# Substitutions in a nanobody designed against a DUF5681 protein

The target was a DUF5681 domain-containing protein from Rhodobacterales.

Target sequence: MYRSGVLVGIPRAERFAIHKLIVAERRHGGPDQAKARKDRAQAAFLISILAKDRPDDLAEAFEDALSRGPRLRERLEATLARMPESAEGLRGLM

Starting nanobody, numbered sequentially rather than by an antibody scheme: QVQLQESGGGLVQAGGSLRLSCAVSGSTFGINIMGWYRQAPGKQREFVASITSAGTAAYRDSVKGRFTISRDNAKNTVYLQMNSLKPEDTAVYYCNAFRLWNGGRLVLEDYWGQGTQVTVSS

Predicted starting complex, target first:
Amino acid sequence: MYRSGVLVGIPRAERFAIHKLIVAERRHGGPDQAKARKDRAQAAFLISILAKDRPDDLAEAFEDALSRGPRLRERLEATLARMPESAEGLRGLM
Amino acid sequence: QVQLQESGGGLVQAGGSLRLSCAVSGSTFGINIMGWYRQAPGKQREFVASITSAGTAAYRDSVKGRFTISRDNAKNTVYLQMNSLKPEDTAVYYCNAFRLWNGGRLVLEDYWGQGTQVTVSS
């Protein structure tokens, strides 16, 4: 049985996950493809854990980001479109 | 509810082409990401392609340059044009729709079609 204790000591992990989604989009198509893949993997891991441990905080951070305007919304949608395994993790919020 | 109906699958020789269609009906508001996944017997379902409502597309590396996803928002239909097909592309192809939010709330709802068989003979 695996535990989610890895989040202990990571303040604002939900904001960090959103940040990684945004940074991954900025890096897509540029010279840092390996970093973009790393950012997506980090976001996917955090989202899968936070959906379990702190679902209300994750949802609030996501909704705050989504409400800031259509450009940020489109960027988040674009990076999530590239993250099939992360989409699996996000499904757990509901 | 959201319903997805795939069509366009079939048998084709290696090097050939097929075009898959996925008609989306029901409560389509807030569906932000649509895509195609595939599953061969005995294997895990794998990502093939996705597209946002704004038209941003993403692809599995092994299909880039051969497959093209497109979306007709007026018809609520997503397409996968598959060119230069290889035997390893043989699988059941599933359409996927992902509703990200509704009415300012995060909903993260995931809908799947029934699948359409694609068989590529060598």

All structures and effects on binding were computed, not measured.

## Round 1: T52V, T56A and L106I

In the nanobody's CDR2, T52 lay against target E77 and T56 against target A78. In CDR3, L106 contacted target A59, F62 and E63, its backbone hydrogen-bonded to E63. The variant showed reduced predicted binding, so the starting design remained the incumbent, the best design so far. No reliable pose emerged, and the loss could not be assigned to any one substitution.

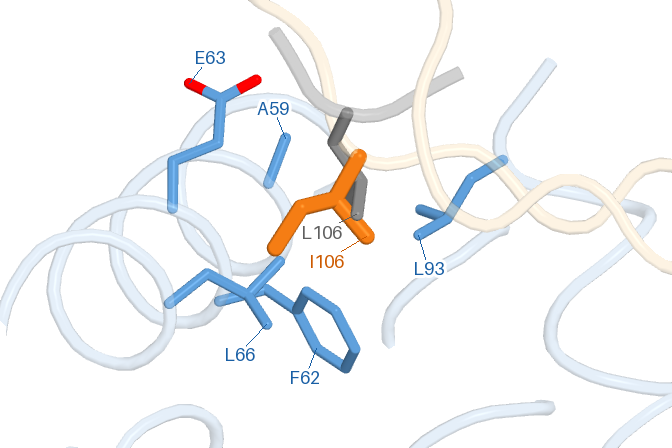
L106I, overlaid on the earlier pose near target F62, E63 and L66, with the old side chain gray, the new one orange and target residues blue. The close-ups each come from a single predicted structure, whose polar contacts are dashed; only those that persist from model to model count as bonds in the text.

## Round 2: N32H, S50A and G104F

Nanobody N32, in CDR1, hydrogen-bonded to target E77, and S50, in CDR2, to the backbone of target A81. G104, in CDR3, grazed target E63. In predicted binding, the advantage went to the incumbent. The variant's placement was uncertain, although removing the S50 hydroxyl, and with it a hydrogen bond, may have contributed.

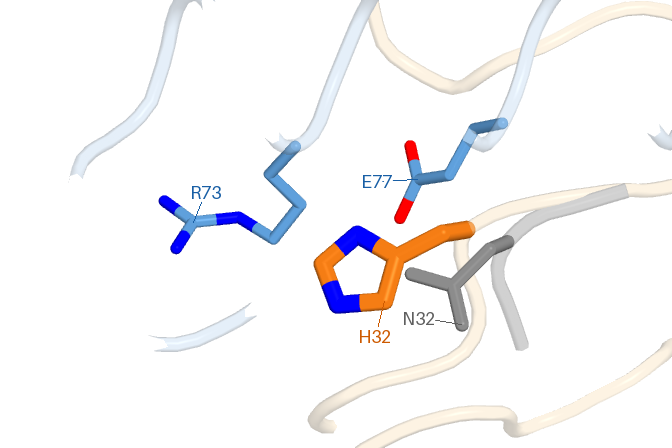
N32H beside target R73 and E77.

## Round 3: S53D, L108W and D110Q

Nanobody S53, in CDR2, brushed target E77. In CDR3, L108 rested on target L90 and L93, and D110 formed a salt bridge with target R91. The variant was predicted to perform far worse than the incumbent and had no dependable pose. Plausible costs included a negative charge near E77, the bulk of tryptophan and the loss of the charge paired with R91.

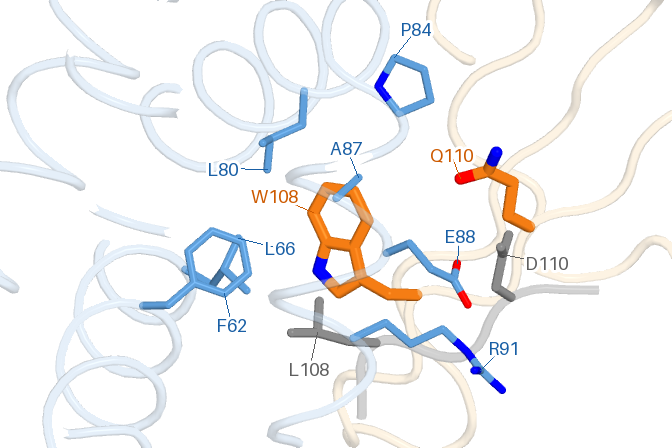
L108W and D110Q near target L80, A87 and R91.

## Round 4: L106Y

Tyrosine replaced nanobody L106, which sat against target A59, F62 and E63. The variant showed weaker predicted binding than the incumbent. Its contacts could not be established, but the polar hydroxyl may have been poorly suited to this largely nonpolar patch.

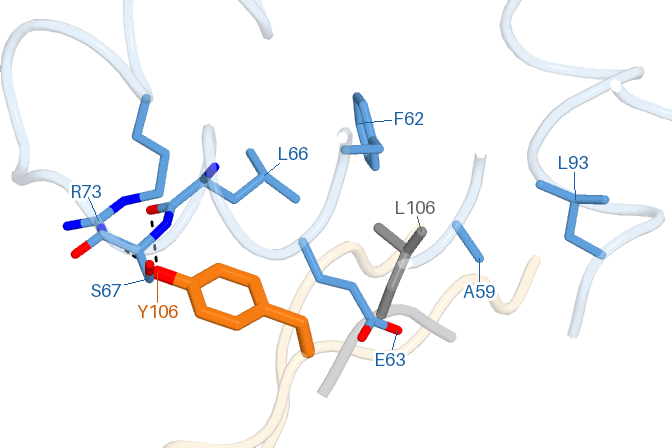
L106Y near target A59, F62, E63 and L66.

## Round 5: R99S, L100I and V107K

Within CDR3, R99 had no consistent target contact, L100 lay on target L80, and V107 skimmed target M94. The predicted advantage went to the variant, which became the incumbent.

Neither S99 nor K107 engaged the target steadily, and I100 only lightly touched target L80 and L90. Elsewhere, nanobody R105 gained a salt bridge with target E63, and D110 reached target M94. The benefit may therefore have come indirectly, through the arrangement of the loop, and no single substitution could be credited.

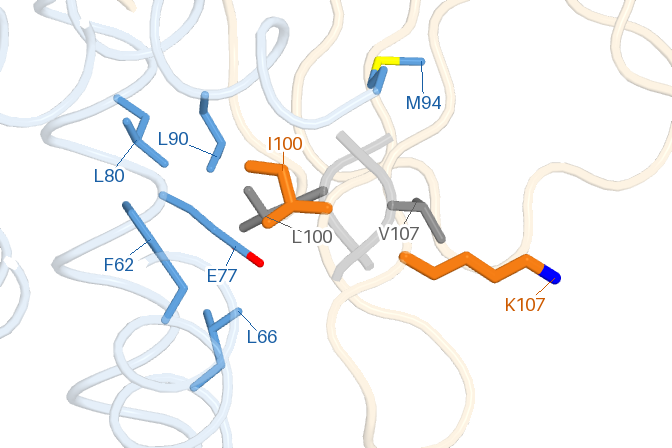
L100I and V107K near target L80, L90 and M94.

## Round 6: L106F

Nanobody L106, still against target A59, F62 and E63, was changed to phenylalanine. This variant was predicted to perform far better than the incumbent and replaced it.

F106 kept those contacts and the backbone hydrogen bond to E63, while extending to target L66 and L93. Nanobody I100 gained contact with target L66 and E77, and I33 with E77, although the R105 salt bridge was lost. The ring probably filled the hydrophobic patch more completely than leucine, without the hydroxyl that tyrosine had brought to the starting design.

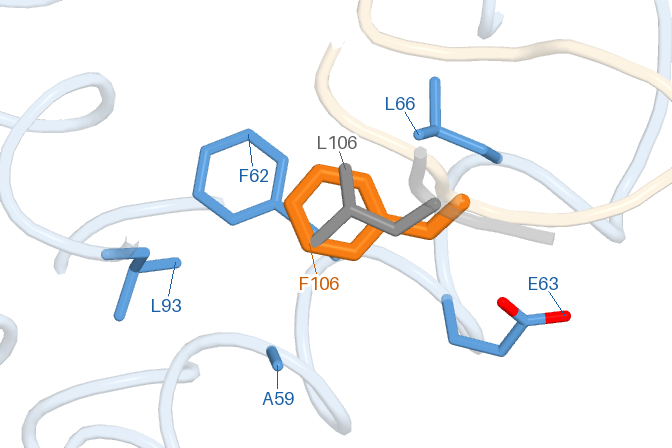
L106F among target A59, F62, E63, L66 and L93.

## Round 7: L108F

Nanobody L108 lay against target L90, L93 and M94. The phenylalanine variant showed greatly reduced predicted binding. F108 retained L90 and M94 but lost L93, while in CDR2, S50 no longer nestled against target A81, nor T52 against target E77. In this sequence background, the larger ring may have disturbed the seating of the whole nanobody.

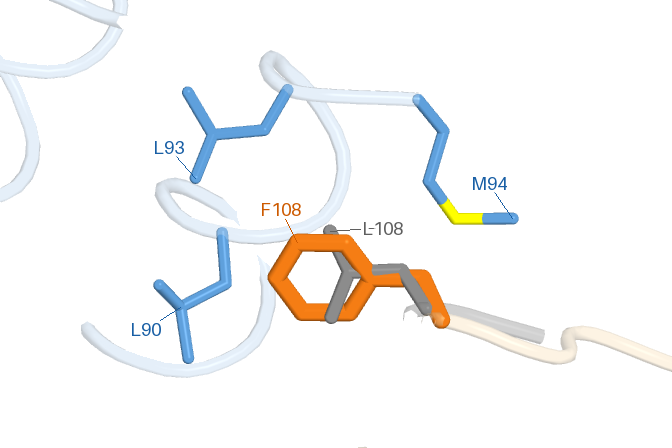
L108F beside target L90, L93 and M94.

## Round 8: F106M, L108M and D110E

Nanobody F106 occupied the patch around target F62, L108 contacted target L90, L93 and M94, and D110 paired with target R91. The predicted comparison strongly favored the incumbent. The variant could not be placed reliably; its more flexible side chains may have preserved the general chemistry while losing the fit.

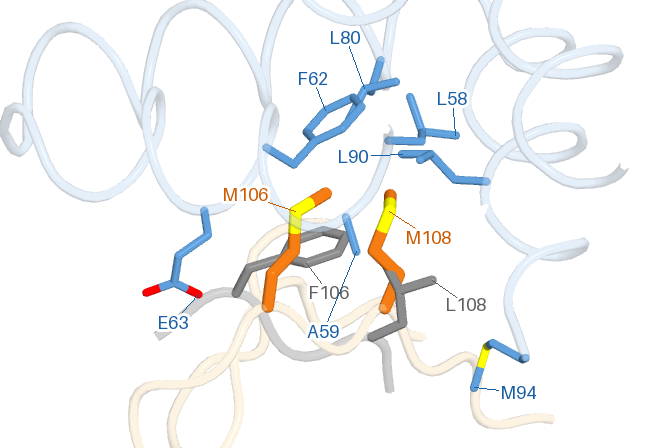
F106M and L108M, overlaid on the earlier pose near target F62, E63, L90 and M94.

## Round 9: I33V

In CDR1, I33 touched target E77, L80 and A81. The valine variant was predicted to perform worse than the incumbent.

V33, one carbon smaller, kept only E77, and the pose shifted. In the nanobody framework, Y37 hydrogen-bonded to the backbone of target A81 and met target P84, while F47 moved from P84 to A81. Nanobody S50 lost its hold on A81, including the hydrogen bond. In this background, the new contacts apparently did not repay those lost.

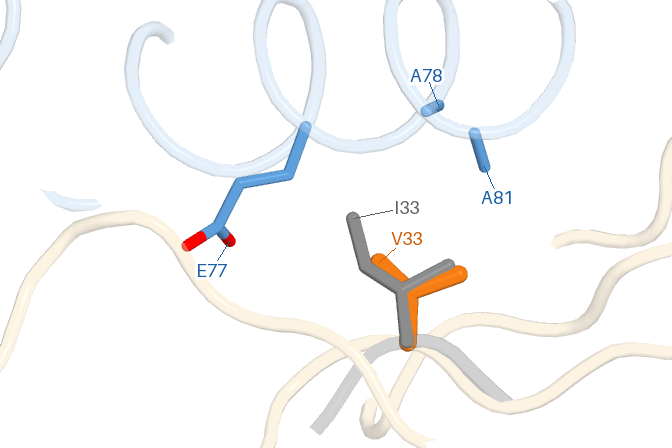
I33V near target E77, A78 and A81, with the old nanobody overlaid on the new pose.

## Round 10: F98Y, I100M and R105N

In CDR3, F98 rested on target A87 and R91, I100 contacted target L66, E77 and L80, and R105 grazed target E63. The variant showed much weaker predicted binding than the incumbent. Altered hydrophobic packing at 98 or 100 was a possible cause, but without a trustworthy pose the contacts offered no explanation.

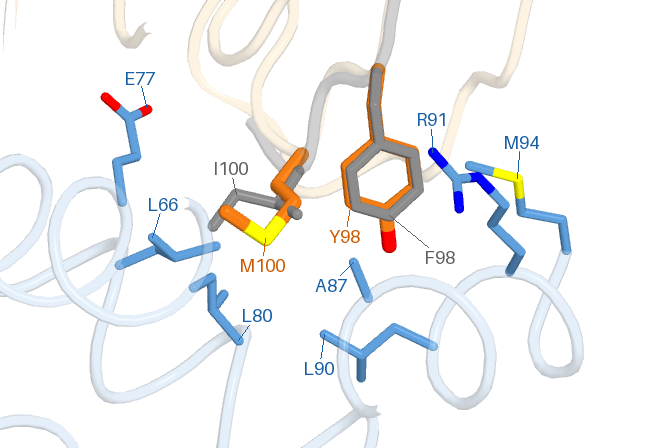
I100M and F98Y near target L66, L80, A87 and R91.

## Round 11: R105D

Aspartate replaced nanobody R105, which made only marginal contact with target E63. The incumbent held the advantage in predicted binding. D105 placed a negative charge close to E63, suggesting that repulsion had replaced attraction. Charge can matter even where side chains scarcely meet.

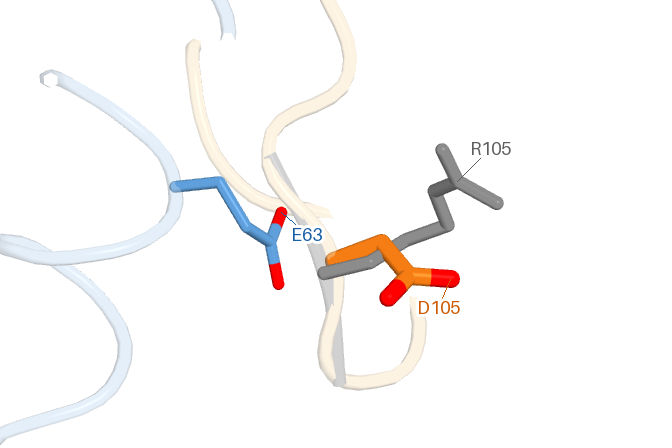
R105D beside target E63.

## Round 12: I100Y, G104A and D110S

Nanobody I100 sat against target L66, E77 and L80, G104 brushed target E63, and D110 contacted target M94 and formed the salt bridge with R91. The variant was predicted to perform far worse than the incumbent, and its pose was unresolved. Crowding at 100, reduced backbone freedom at 104 and the missing charge at 110 could each have contributed.

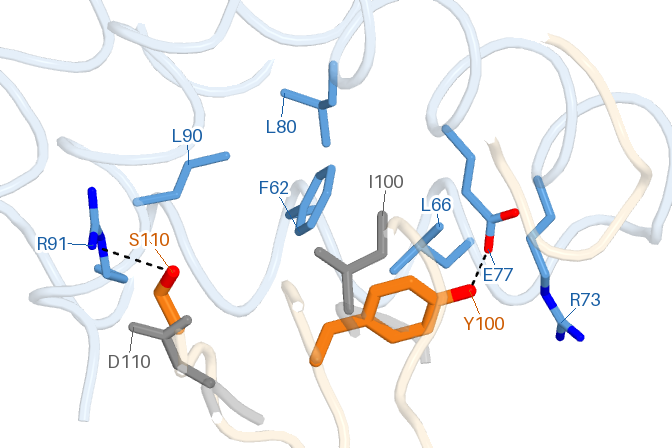
I100Y and D110S near target L66, E77, L80 and R91.

## Round 13: I33V, S50V and F106H

Nanobody I33 contacted target E77, L80 and A81, S50 hydrogen-bonded to the A81 backbone, and F106 covered the patch around target F62. The variant showed sharply reduced predicted binding and no well-defined pose. Polar histidine probably suited that patch poorly, although I33V had already been unfavorable alone and the effects could not be separated.

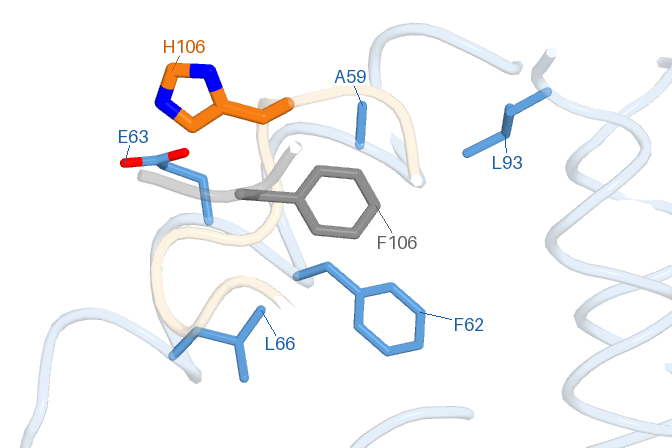
F106H, overlaid on the earlier pose near target F62, L66 and L93.

## Round 14: S50I, F98N and I100A

Nanobody S50 engaged target A81, F98 lay on target A87 and R91, and I100 on target L66, E77 and L80. The predicted advantage lay with the incumbent by a wide margin. No reliable complex was obtained, but shrinking both CDR3 side chains plausibly removed useful hydrophobic surface.

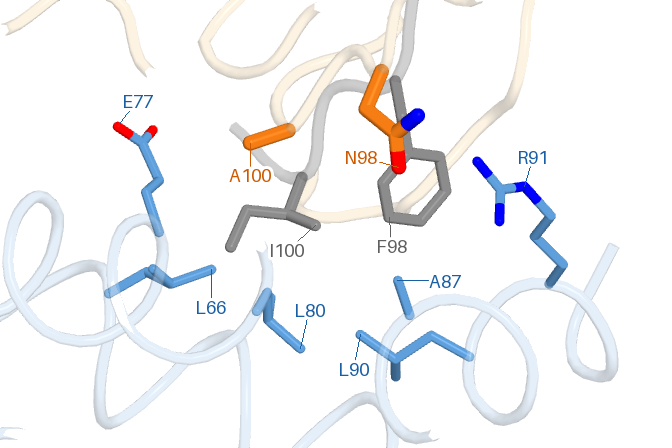
I100A and F98N, overlaid on the earlier pose near target L66, L80, A87 and R91.

## Round 15: F98S, F106Y and L108V

Nanobody F98 touched target A87 and R91, F106 the patch around target F62, and L108 target L90, L93 and M94. The variant was predicted to fare much worse than the incumbent. Its placement was uncertain, but smaller side chains at 98 and 108, or the hydroxyl at 106, may have compromised nonpolar packing.

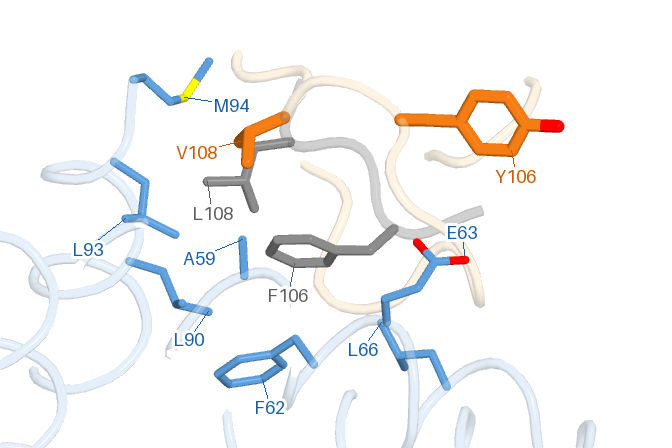
F106Y and L108V, overlaid on the earlier pose near target F62, L66, L90 and L93.

## Round 16: I33V, K107V and L108F

Nanobody I33 contacted target E77, L80 and A81, K107 had no stable partner, and L108 lay on target L90, L93 and M94. The variant showed improved predicted binding and became the incumbent.

V33 kept only E77, and the pose shifted, with the same exchange of Y37, F47 and S50 contacts as in round 9. The restored V107 lay against target M94, and F108 now met target A87, L90 and R91. Both I33V and L108F had been unfavorable alone, so their effects appeared to depend on context. The shift may have given the ring a better site, but the contribution of K107V was not isolated.

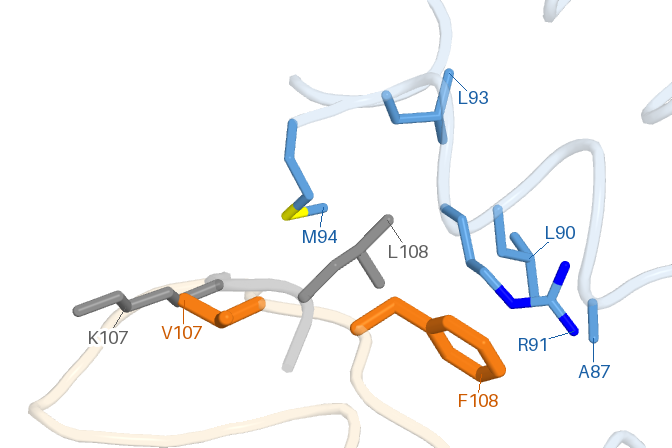
L108F and K107V near target A87, L90, R91 and M94.

## Round 17: V33E, F98I and F106Y

Nanobody V33 touched target E77, F98 now lay on target E77, L80 and A81, and F106 covered the patch around target F62, reaching M94. In predicted binding, the incumbent had a large advantage. The variant lacked a credible pose; repulsion between E33 and target E77, loss of the ring at 98 and the hydroxyl at 106 were all possible causes.

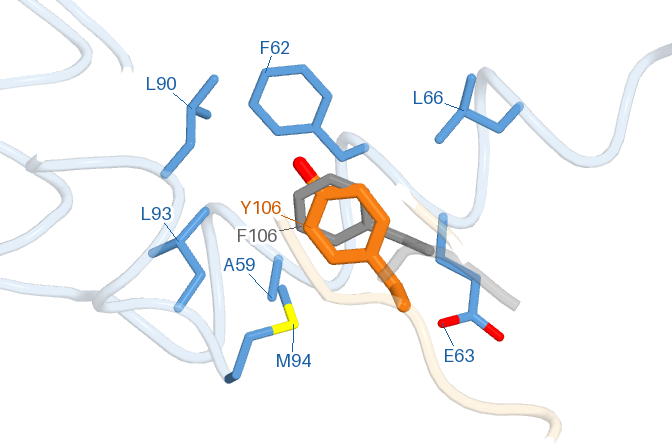
F106Y, overlaid on the earlier pose near target F62, L66, L93 and M94.

## The resulting design and the target's preferences

The round 16 variant was the best overall, carrying I33V, R99S, L100I, L106F and L108F. Its predicted binding was far better than that of the starting design, and its interface was modelled with confidence.

Final sequence: QVQLQESGGGLVQAGGSLRLSCAVSGSTFGINVMGWYRQAPGKQREFVASITSAGTAAYRDSVKGRFTISRDNAKNTVYLQMNSLKPEDTAVYYCNAFSIWNGGRFVFEDYWGQGTQVTVSS

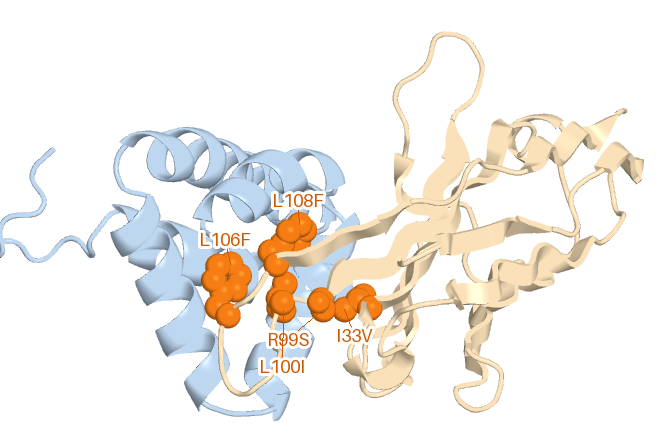
The final complex, with the target pale blue, the nanobody pale orange and side chains that differ from the start as orange spheres.

The predictions favored a hydrophobic CDR3 laid across the target's helices. The clearest preference was for phenylalanine at nanobody position 106, against target F62, L66 and L93. Alongside it, nonpolar F98 and I100 covered target L80, W101 met target L66 and R73, and V107 met target M94. Phenylalanine at 108, on target L90, was favored only in the variant that also had V33 and V107.

Polar contacts complemented this core. Acidic D110 paired with target R91, and basic R105 with target E63. Nanobody T52 and T56 hydrogen-bonded to target E74, S53 to target E77, and Y37 to the backbone of target A81.

The predictions argued against aspartate at 105 and tyrosine at 106, each tested alone. Every variant that replaced F98, D110 or S50 also lost, but always with other substitutions present, so the case for preserving those residues was less direct.